Fitting a minibinder to a DUF2380 domain-containing protein

A protein surface that mixes hydrocarbon with charge poses a chemical problem: a binder gains by covering greasy groups, but pays for every polar group it takes out of water without supplying a partner. Our target, a DUF2380 domain-containing protein from Paraburkholderia, offers such a site, with leucines and an isoleucine among arginines and small polar residues.

Target sequence: MSEAGGAARVRYGRYGRYGRYVGSIGMICVAFACSQALGAPTSIAVMDCVLIDDNAVYNDAGTNRIQQARIGMVSEALREQLRESQRYRVADNTAAAGLIAQLGASQDLNACADCARQVGRKLGVEQIGRCWVQKVSNLILNINLHVEDVSSGTTVFQRSVDIRGNTDLSWRRGAAALAGLLAGGAAAGSTAGSTAGSADRGASP

Starting binder, 83 residues: QNFFNGVPESDLEKLEELFEKRDNGEEVTEEIVEKTVDEVLKNYKGVSKQTKEDIVSVIMDELEMGDDKEEQRELLKEILKSL

Predicted complex (target, then binder):
């Protein structure tokens, strides 16, 4: 629930010129309240998506290269949409690259219960996202995002979106839909029902 | 038979006709897609009902949302490779 009930009076945008209004302490306080109404964006890091493909050893090398390129594409698409929403400050994962490599060398990052939070602590972010794409068949995939609060471990977002077709555009459409669900989550109770429900697995024309 | 990256050109062209019909202003219903897919699938062995349904569903999504000819061609190649 928004805590902006007391600050709702900050609607003074029509003072474009200075000549008629000066020296009011109330004006200064209103300006600061407007700044607080914007709020600091939530800091988040999104780990690179991983591909879950039980048949990867049977793919030709070209297919695997294409799918890895798509993983990079959708990882960045999620980050870009979060940045565009202005609800998030998306951290650069570079500072945690060594930790990510260390954790991945000793265990499956996708299966590790605390690995994402360790990365989030290293990056100094409030929230950490794990992303994975599951290849169900050569034509049907899903893209998934799990976001947790780093300090508490509480899940704050968990959604899956179907990818129908296995092309660059199909993957991009899935990533865009998933990012839209996350970016629209200010009213948590209604966001999934309005956008995600129509964009989830099974949306068929 | 001629091939494009390992797929038969005649099968690819037959599926592309669906998008050409849509581009020409014709309505392409799911029934029309199913019939065209059935004709193409005659050339393949052991295609399950689920695989056919998936193919129809993917084509219907692209007919609804897509207008990029190169993307449509790539999609159809992936469908045929899945067989």
């Amino acid at each position: 629930m928004s805590e902006a009930g007391g600050a709702a009076r900050v609607r003074y945008g029509r003072y474009g010129r200075y000549g008629r209004y000066v020296g009011s302490i109330g004006m200064i306080c209103v300006a600061f309240a407007c700044s607080q109404a914007l709020g600091a964006p939530t800091s988040i890091a999104v780990m690179d998506c991983v591909l879950i493909d039980d048949n990867a050893v049977y793919n030709d090398a070209g297919t695997n290269r294409i799918q890895q390129a798509r993983i990079g594409m959708v990882s960045e698409a999620l980050r870009e949409q979060l940045r565009e929403s202005q609800r998030y400050r998306v951290a650069d994962n570079t500072a945690a690259a060594g930790l990510i490599a260390q954790l991945g060398a000793s265990q499956d990052l996708n299966a590790c219960a605390d690995c994402a939070r360790q990365v989030g602590r290293k990056l100094g972010v409030e929230q950490i996202g794990r992303c994975w794409v599951q290849k169900v068949s050569n034509l049907i995939l899903n893209i998934n995002l799990h976001v947790e609060d780093v300090s508490s471990g509480t899940t704050v977002f968990q959604r899956s979106v179907d990818i129908r077709g296995n092309t660059d555009l199909s993957w991009r459409r899935g990533a865009a839909a998933l990012a839209g669900l996350l970016a629209g989550g200010a009213a948590a109770g209604s966001t999934a029902g309005s956008t995600a429900g129509s964009a989830d697995r099974g949306a068929s024309p | 038979q001629n091939f494009f990256n390992g797929v038969p050109e005649s099968d690819l062209e037959k599926l592309e006709e669906l998008f050409e019909k849509r581009d020409n202003g014709e309505e392409v219903t799911e029934e029309i897609v199913e019939k065209t897919v059935d004709e193409v699938l005659k050339n393949y062995k052991g295609v399950s009902k689920q695989t056919k349904e998936d193919i129809v569903s993917v084509i219907m999504d692209e007919l609804e949302m897509g207008d990029d000819k190169e993307e449509q061609r790539e999609l159809l190649k992936e469908i045929l490779k899945s067989l």

All structures and changes in binding here come from computation, not measurement.

The binder starts with its third helix against target L139, I140, R164, G165 and R173, and its fourth against L139, T167 and L169. Each variant is built from and compared with the baseline, the best design so far. Changed residues are always the binder's.

Variant 1. V58M, D61Y and E71T are made together. V58 rests on target R164 and G165, D61 forms a salt bridge with R164, and E71 lies against L169. In the prediction, these changes render the binder far less sticky toward the target. No reliable bound arrangement emerges. Crowding at 58 or lost negative charge could be responsible, but the changes cannot be separated.

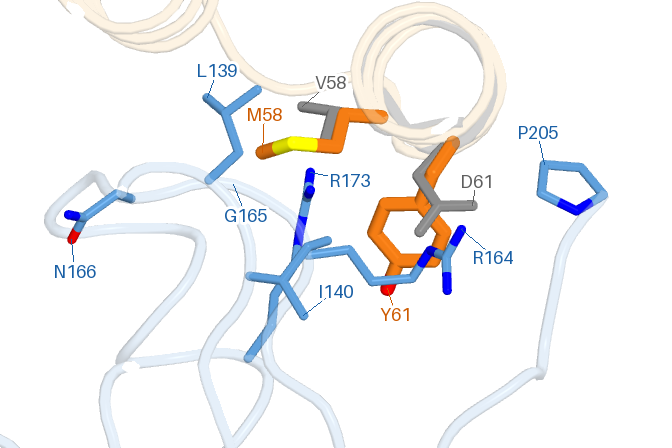
V58M and D61Y near target R164, G165 and R173, overlaid on the earlier pose, with old side chains gray, new ones orange and target residues blue. Only one of the repeated predictions is pictured each time, with dashes for its possible hydrogen bonds; the text goes by what most predictions agree on, which may be fewer bonds.

Variant 2. M65Q replaces a third-helix methionine that leans on target R173. It yields a binder predicted to grip more firmly than the baseline. Q65 only grazes R173, so added contact is not the explanation; a polar amide may simply suit the watery surroundings of an arginine better. M65Q joins the baseline.

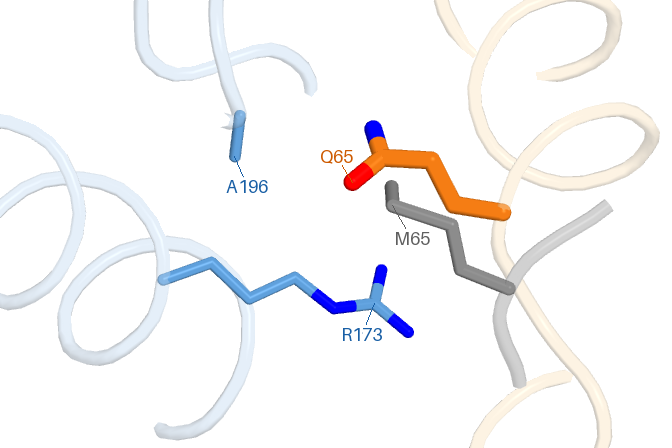
M65Q with target R173 and A196.

Variant 3. K14E reverses a charge on the first helix, where K14 has no lasting target contact. The model estimates essentially unchanged binding. E14 also stays clear of the target, probably too distant to matter. The baseline keeps K14.

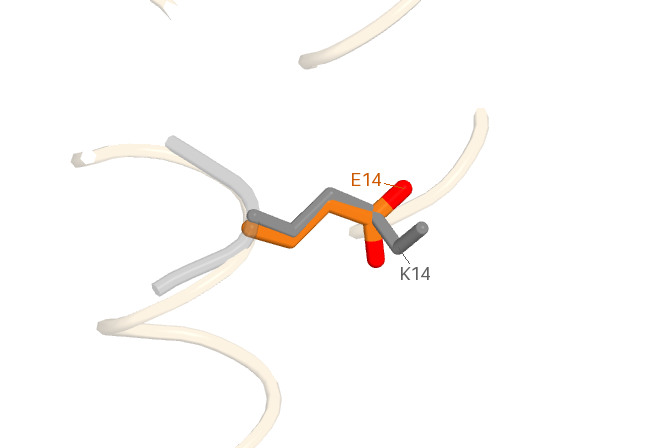
K14E, with no target residue close enough to draw.

Variant 4. V58I adds a carbon to the valine lying on target R164 and G165. In the model, this appears to leave the binder worse at binding. I58 additionally reaches L139 and I140, but binder D61 stops resting against R164. The extra bulk may disturb a close fit, costing more than the new contacts repay. V58 stays.

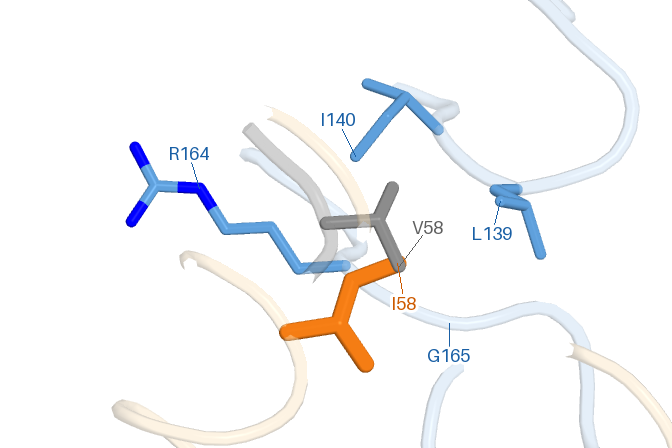
V58I among target L139, I140, R164 and G165.

Variant 5. D54E, D61Q and E62M alter the third helix's acids. In the baseline, D54 hydrogen-bonds to target S137 and touches I140, D61 lies against R164, and E62 forms a salt bridge with R173. The computed verdict is a much poorer binder, with no dependable placement on the target. Removing negative charge opposite the arginines is a plausible cause, though lengthening residue 54 may contribute. None is kept.

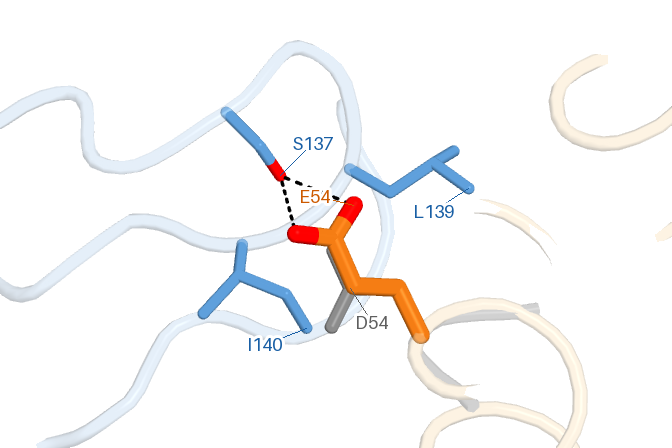
D54E beside target S137, L139 and I140.

Variant 6. E71M replaces the fourth-helix glutamate that touches target L169. The prediction makes this binder less sticky. M71 still touches L169 and gains no new partner. Methionine seems a natural match for leucine, but the lost acid may have complemented this arginine-bearing face. The baseline stands.

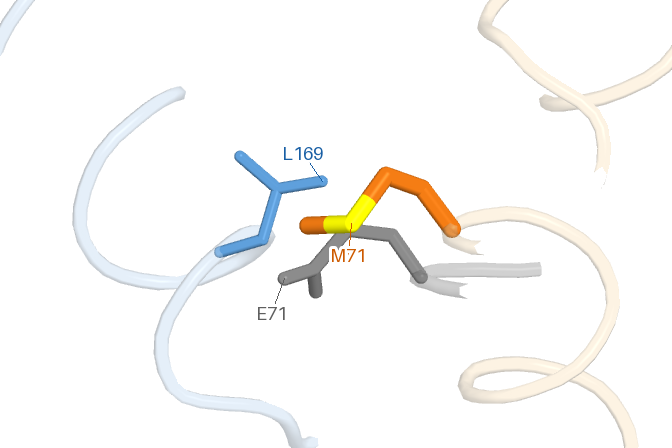
E71M next to target L169.

Variant 7. E62K, G66K and E78I come together. E62 pairs with target R173, the loop residue G66 brushes that arginine, and E78 rests on T167. They yield a binder expected to grip far less firmly. The model cannot settle on a bound position. Putting lysines near R173 plausibly turns attraction into repulsion, although E78I is not tested separately. All are discarded.

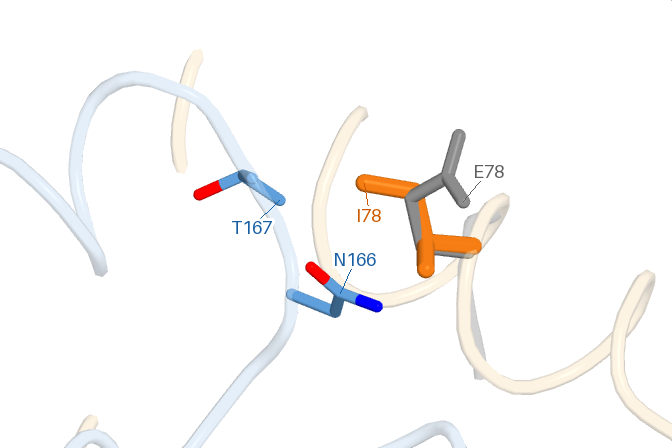
E78I near target N166 and T167, overlaid on the earlier pose.

Variant 8. S57I, E71D and E78T change both contact helices. S57 hydrogen-bonds to target R164, E71 touches L169, and E78 touches T167. The model estimates that the combination boosts binding. I57 gives up the hydrogen bond and only skims R164, D71 and T78 keep their predecessors' partners, and binder S82 leaves L139. Shorter side chains may let the fourth helix sit more comfortably, but no single change can take the credit. All three enter the baseline.

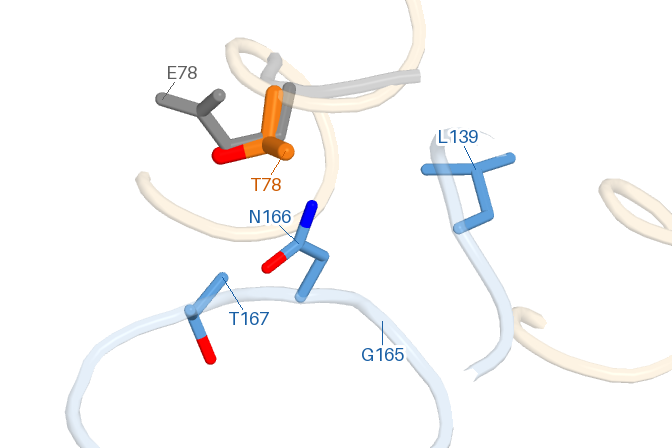
E78T with target L139, G165, N166 and T167.

Variant 9. N24A and V56I alter residues with no regular target contact, while D61Y removes the salt bridge to target R164. In the model, the binder appears no better or worse at binding. Y61 lies against R164 and R173, binder Q65 settles onto R173, and S82 returns to L139. An aromatic ring against arginines may compensate for the lost ion pair, which suggests that D61Y alone does not explain variant 1. The baseline is retained.

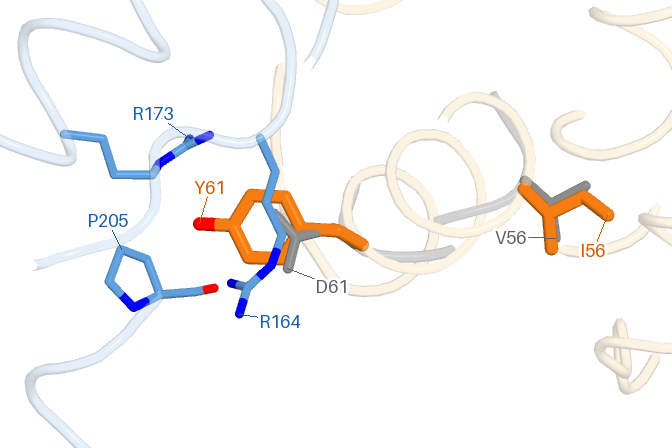
D61Y and V56I, with target R164 and R173.

Variant 10. E13L and N24A on the first helix accompany Q72N on the fourth; none of the original residues touches the target consistently. The computed verdict is a probably neutral change. The replacements also stay off the interface, which likely explains the indifference, although binder Q65 now rests on target R173. Nothing is carried forward.

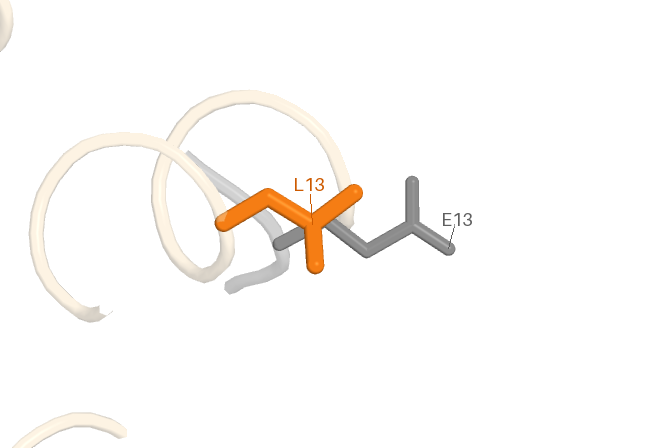
E13L, with no target residue within drawing range.

Variant 11. V58E puts an acid in place of the valine against target R164 and G165. This renders the binder much less sticky in the prediction, and no trustworthy complex forms. A nearby arginine might seem inviting, but the longer glutamate probably crowds this spot and buries its charge against the backbone. V58 remains.

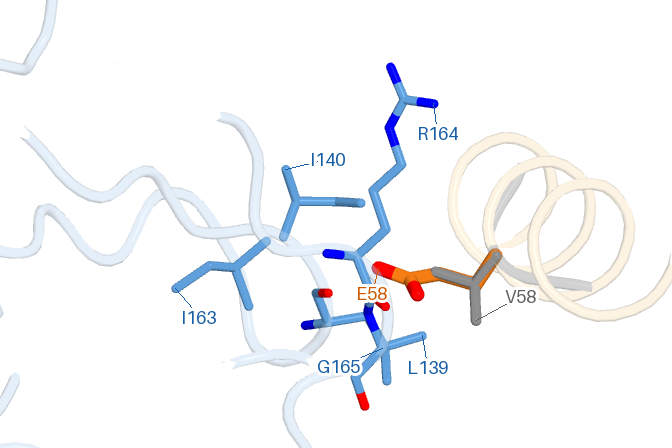
V58E near target L139, I140, R164 and G165, overlaid on the earlier pose.

Variant 12. R22K changes a residue away from the interface, while D71E and T78E restore glutamates where the baseline touches target L169 and T167. The resulting binder is predicted to grip less firmly. Both glutamates keep those partners, but binder L75 loses its contact with target G165. Since I57 is still present, this supports a benefit from shorter side chains at 71, 78 or both. The baseline holds.

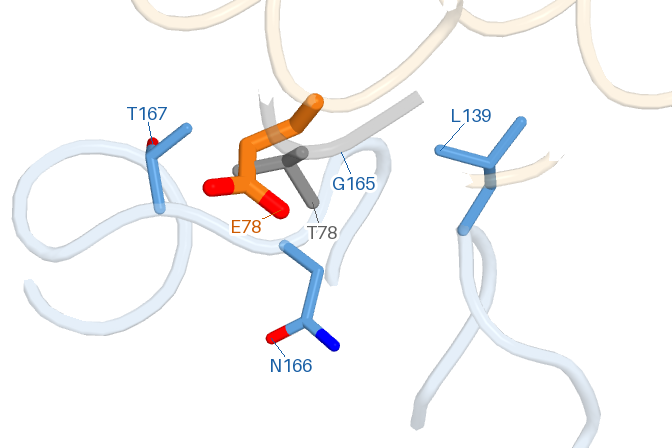
T78E with target L139, G165, N166 and T167.

Variant 13. K49Q removes a positive charge from a third-helix residue that makes no persistent target contact. The model estimates about the same binding. Q49 finds no partner either, and the binder shifts on the target for reasons the contacts do not reveal. K49 is kept.

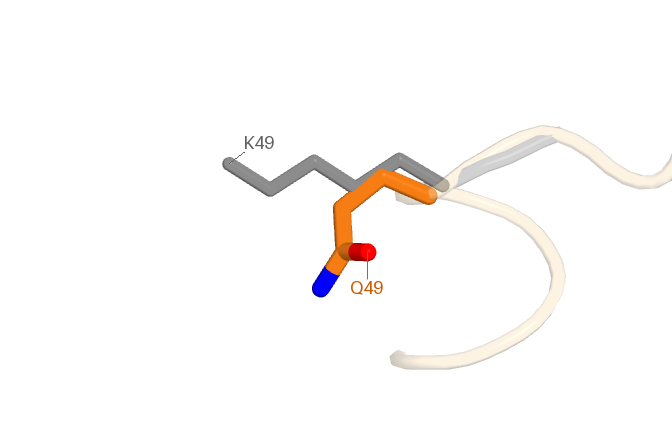
K49Q, with no target residue near enough to show.

Variant 14. V58Y, Q65Y and G66Q all add bulk. V58 sits on target R164 and G165, while Q65 and G66 lightly touch R173. In the model, the binder appears far worse at binding and has no convincing docked position. Given variants 4 and 11, tyrosine at 58 is the leading suspect, though the other changes may share the blame. None is adopted.

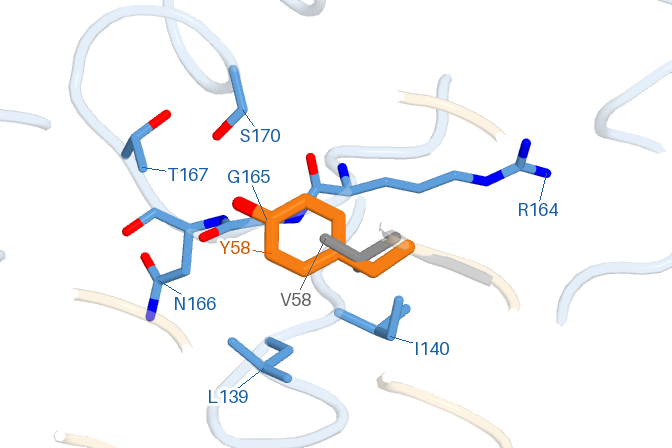
V58Y near target L139, I140, R164 and G165, overlaid on the earlier pose.

Variant 15. D54E, I55V and D71W are combined. D54 hydrogen-bonds to target S137 and touches I140, I55 grazes L139, and D71 meets L169. The computed verdict is a much weaker binder. E54 keeps its partners and adds L139, V55 still grazes L139, and W71 spreads across L169, S170 and R173. However, the binder shifts, with L75 leaving target G165 and I79 leaving L139. The large indole may lever the fourth helix away, although D54E also appears in the poorly faring variant 5. The baseline is unchanged.

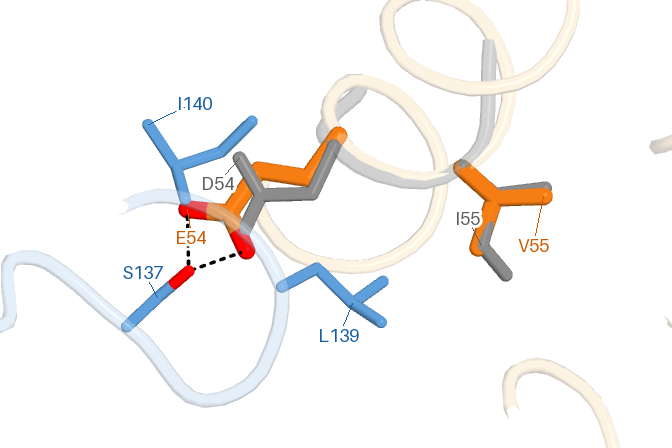
D54E and I55V beside target S137, L139 and I140, with the old binder overlaid on the new pose.

Variant 16. V56I, alone this time, enlarges a third-helix residue without a stable target contact. The prediction leaves the binder about as sticky as before. I56 likewise does not engage the target, so its extra carbon probably has little to act on. V56 stays.

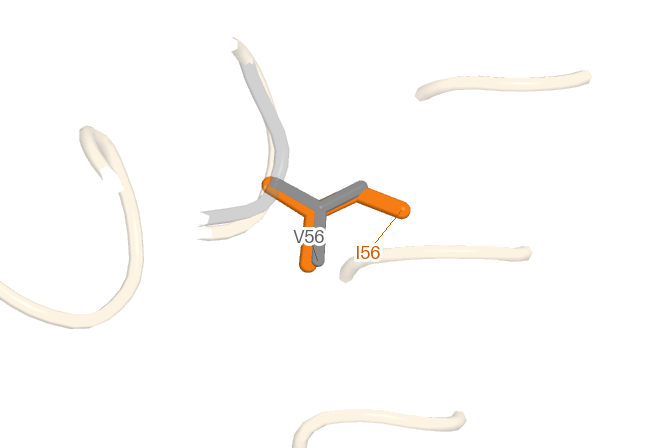
V56I, with no target residue close enough to appear.

The best design overall is variant 8, carrying S57I, M65Q, E71D and E78T. It is predicted to bind far better than the starting binder, with a confidently modelled interface.

Final sequence: QNFFNGVPESDLEKLEELFEKRDNGEEVTEEIVEKTVDEVLKNYKGVSKQTKEDIVIVIMDELEQGDDKEDQRELLKTILKSL

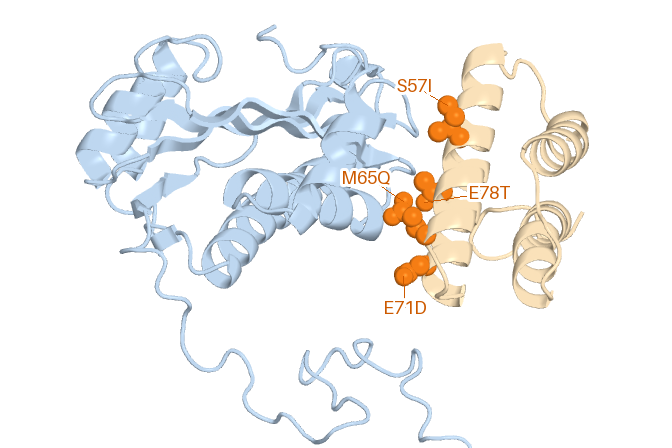
The final complex, with the target pale blue, the binder pale orange and side chains that differ from the start as orange spheres.

What does this target want? On the binder's third helix, the predictions favor a compact hydrophobic residue at 58, against target R164 and G165; valine fares best, and even isoleucine is worse. Around it they favor D54 hydrogen-bonded to target S137, D61 paired with R164 and E62 paired with R173. Those acids are only changed in combinations, and tyrosine seems tolerable at 61. Near R173, glutamine is preferred to methionine at 65.

On the fourth helix, the predictions favor a short acid at 71 against target L169 together with threonine at 78 against T167, while the hydrophobic L75 and I79 rest on target G165 and L139. They argue against extra bulk or charge at 58, large greasy residues at 71 and, more tentatively, lysines facing R173. Changes away from the interface offer little, and touching more target residues brings no predicted gain when it disturbs the existing fit.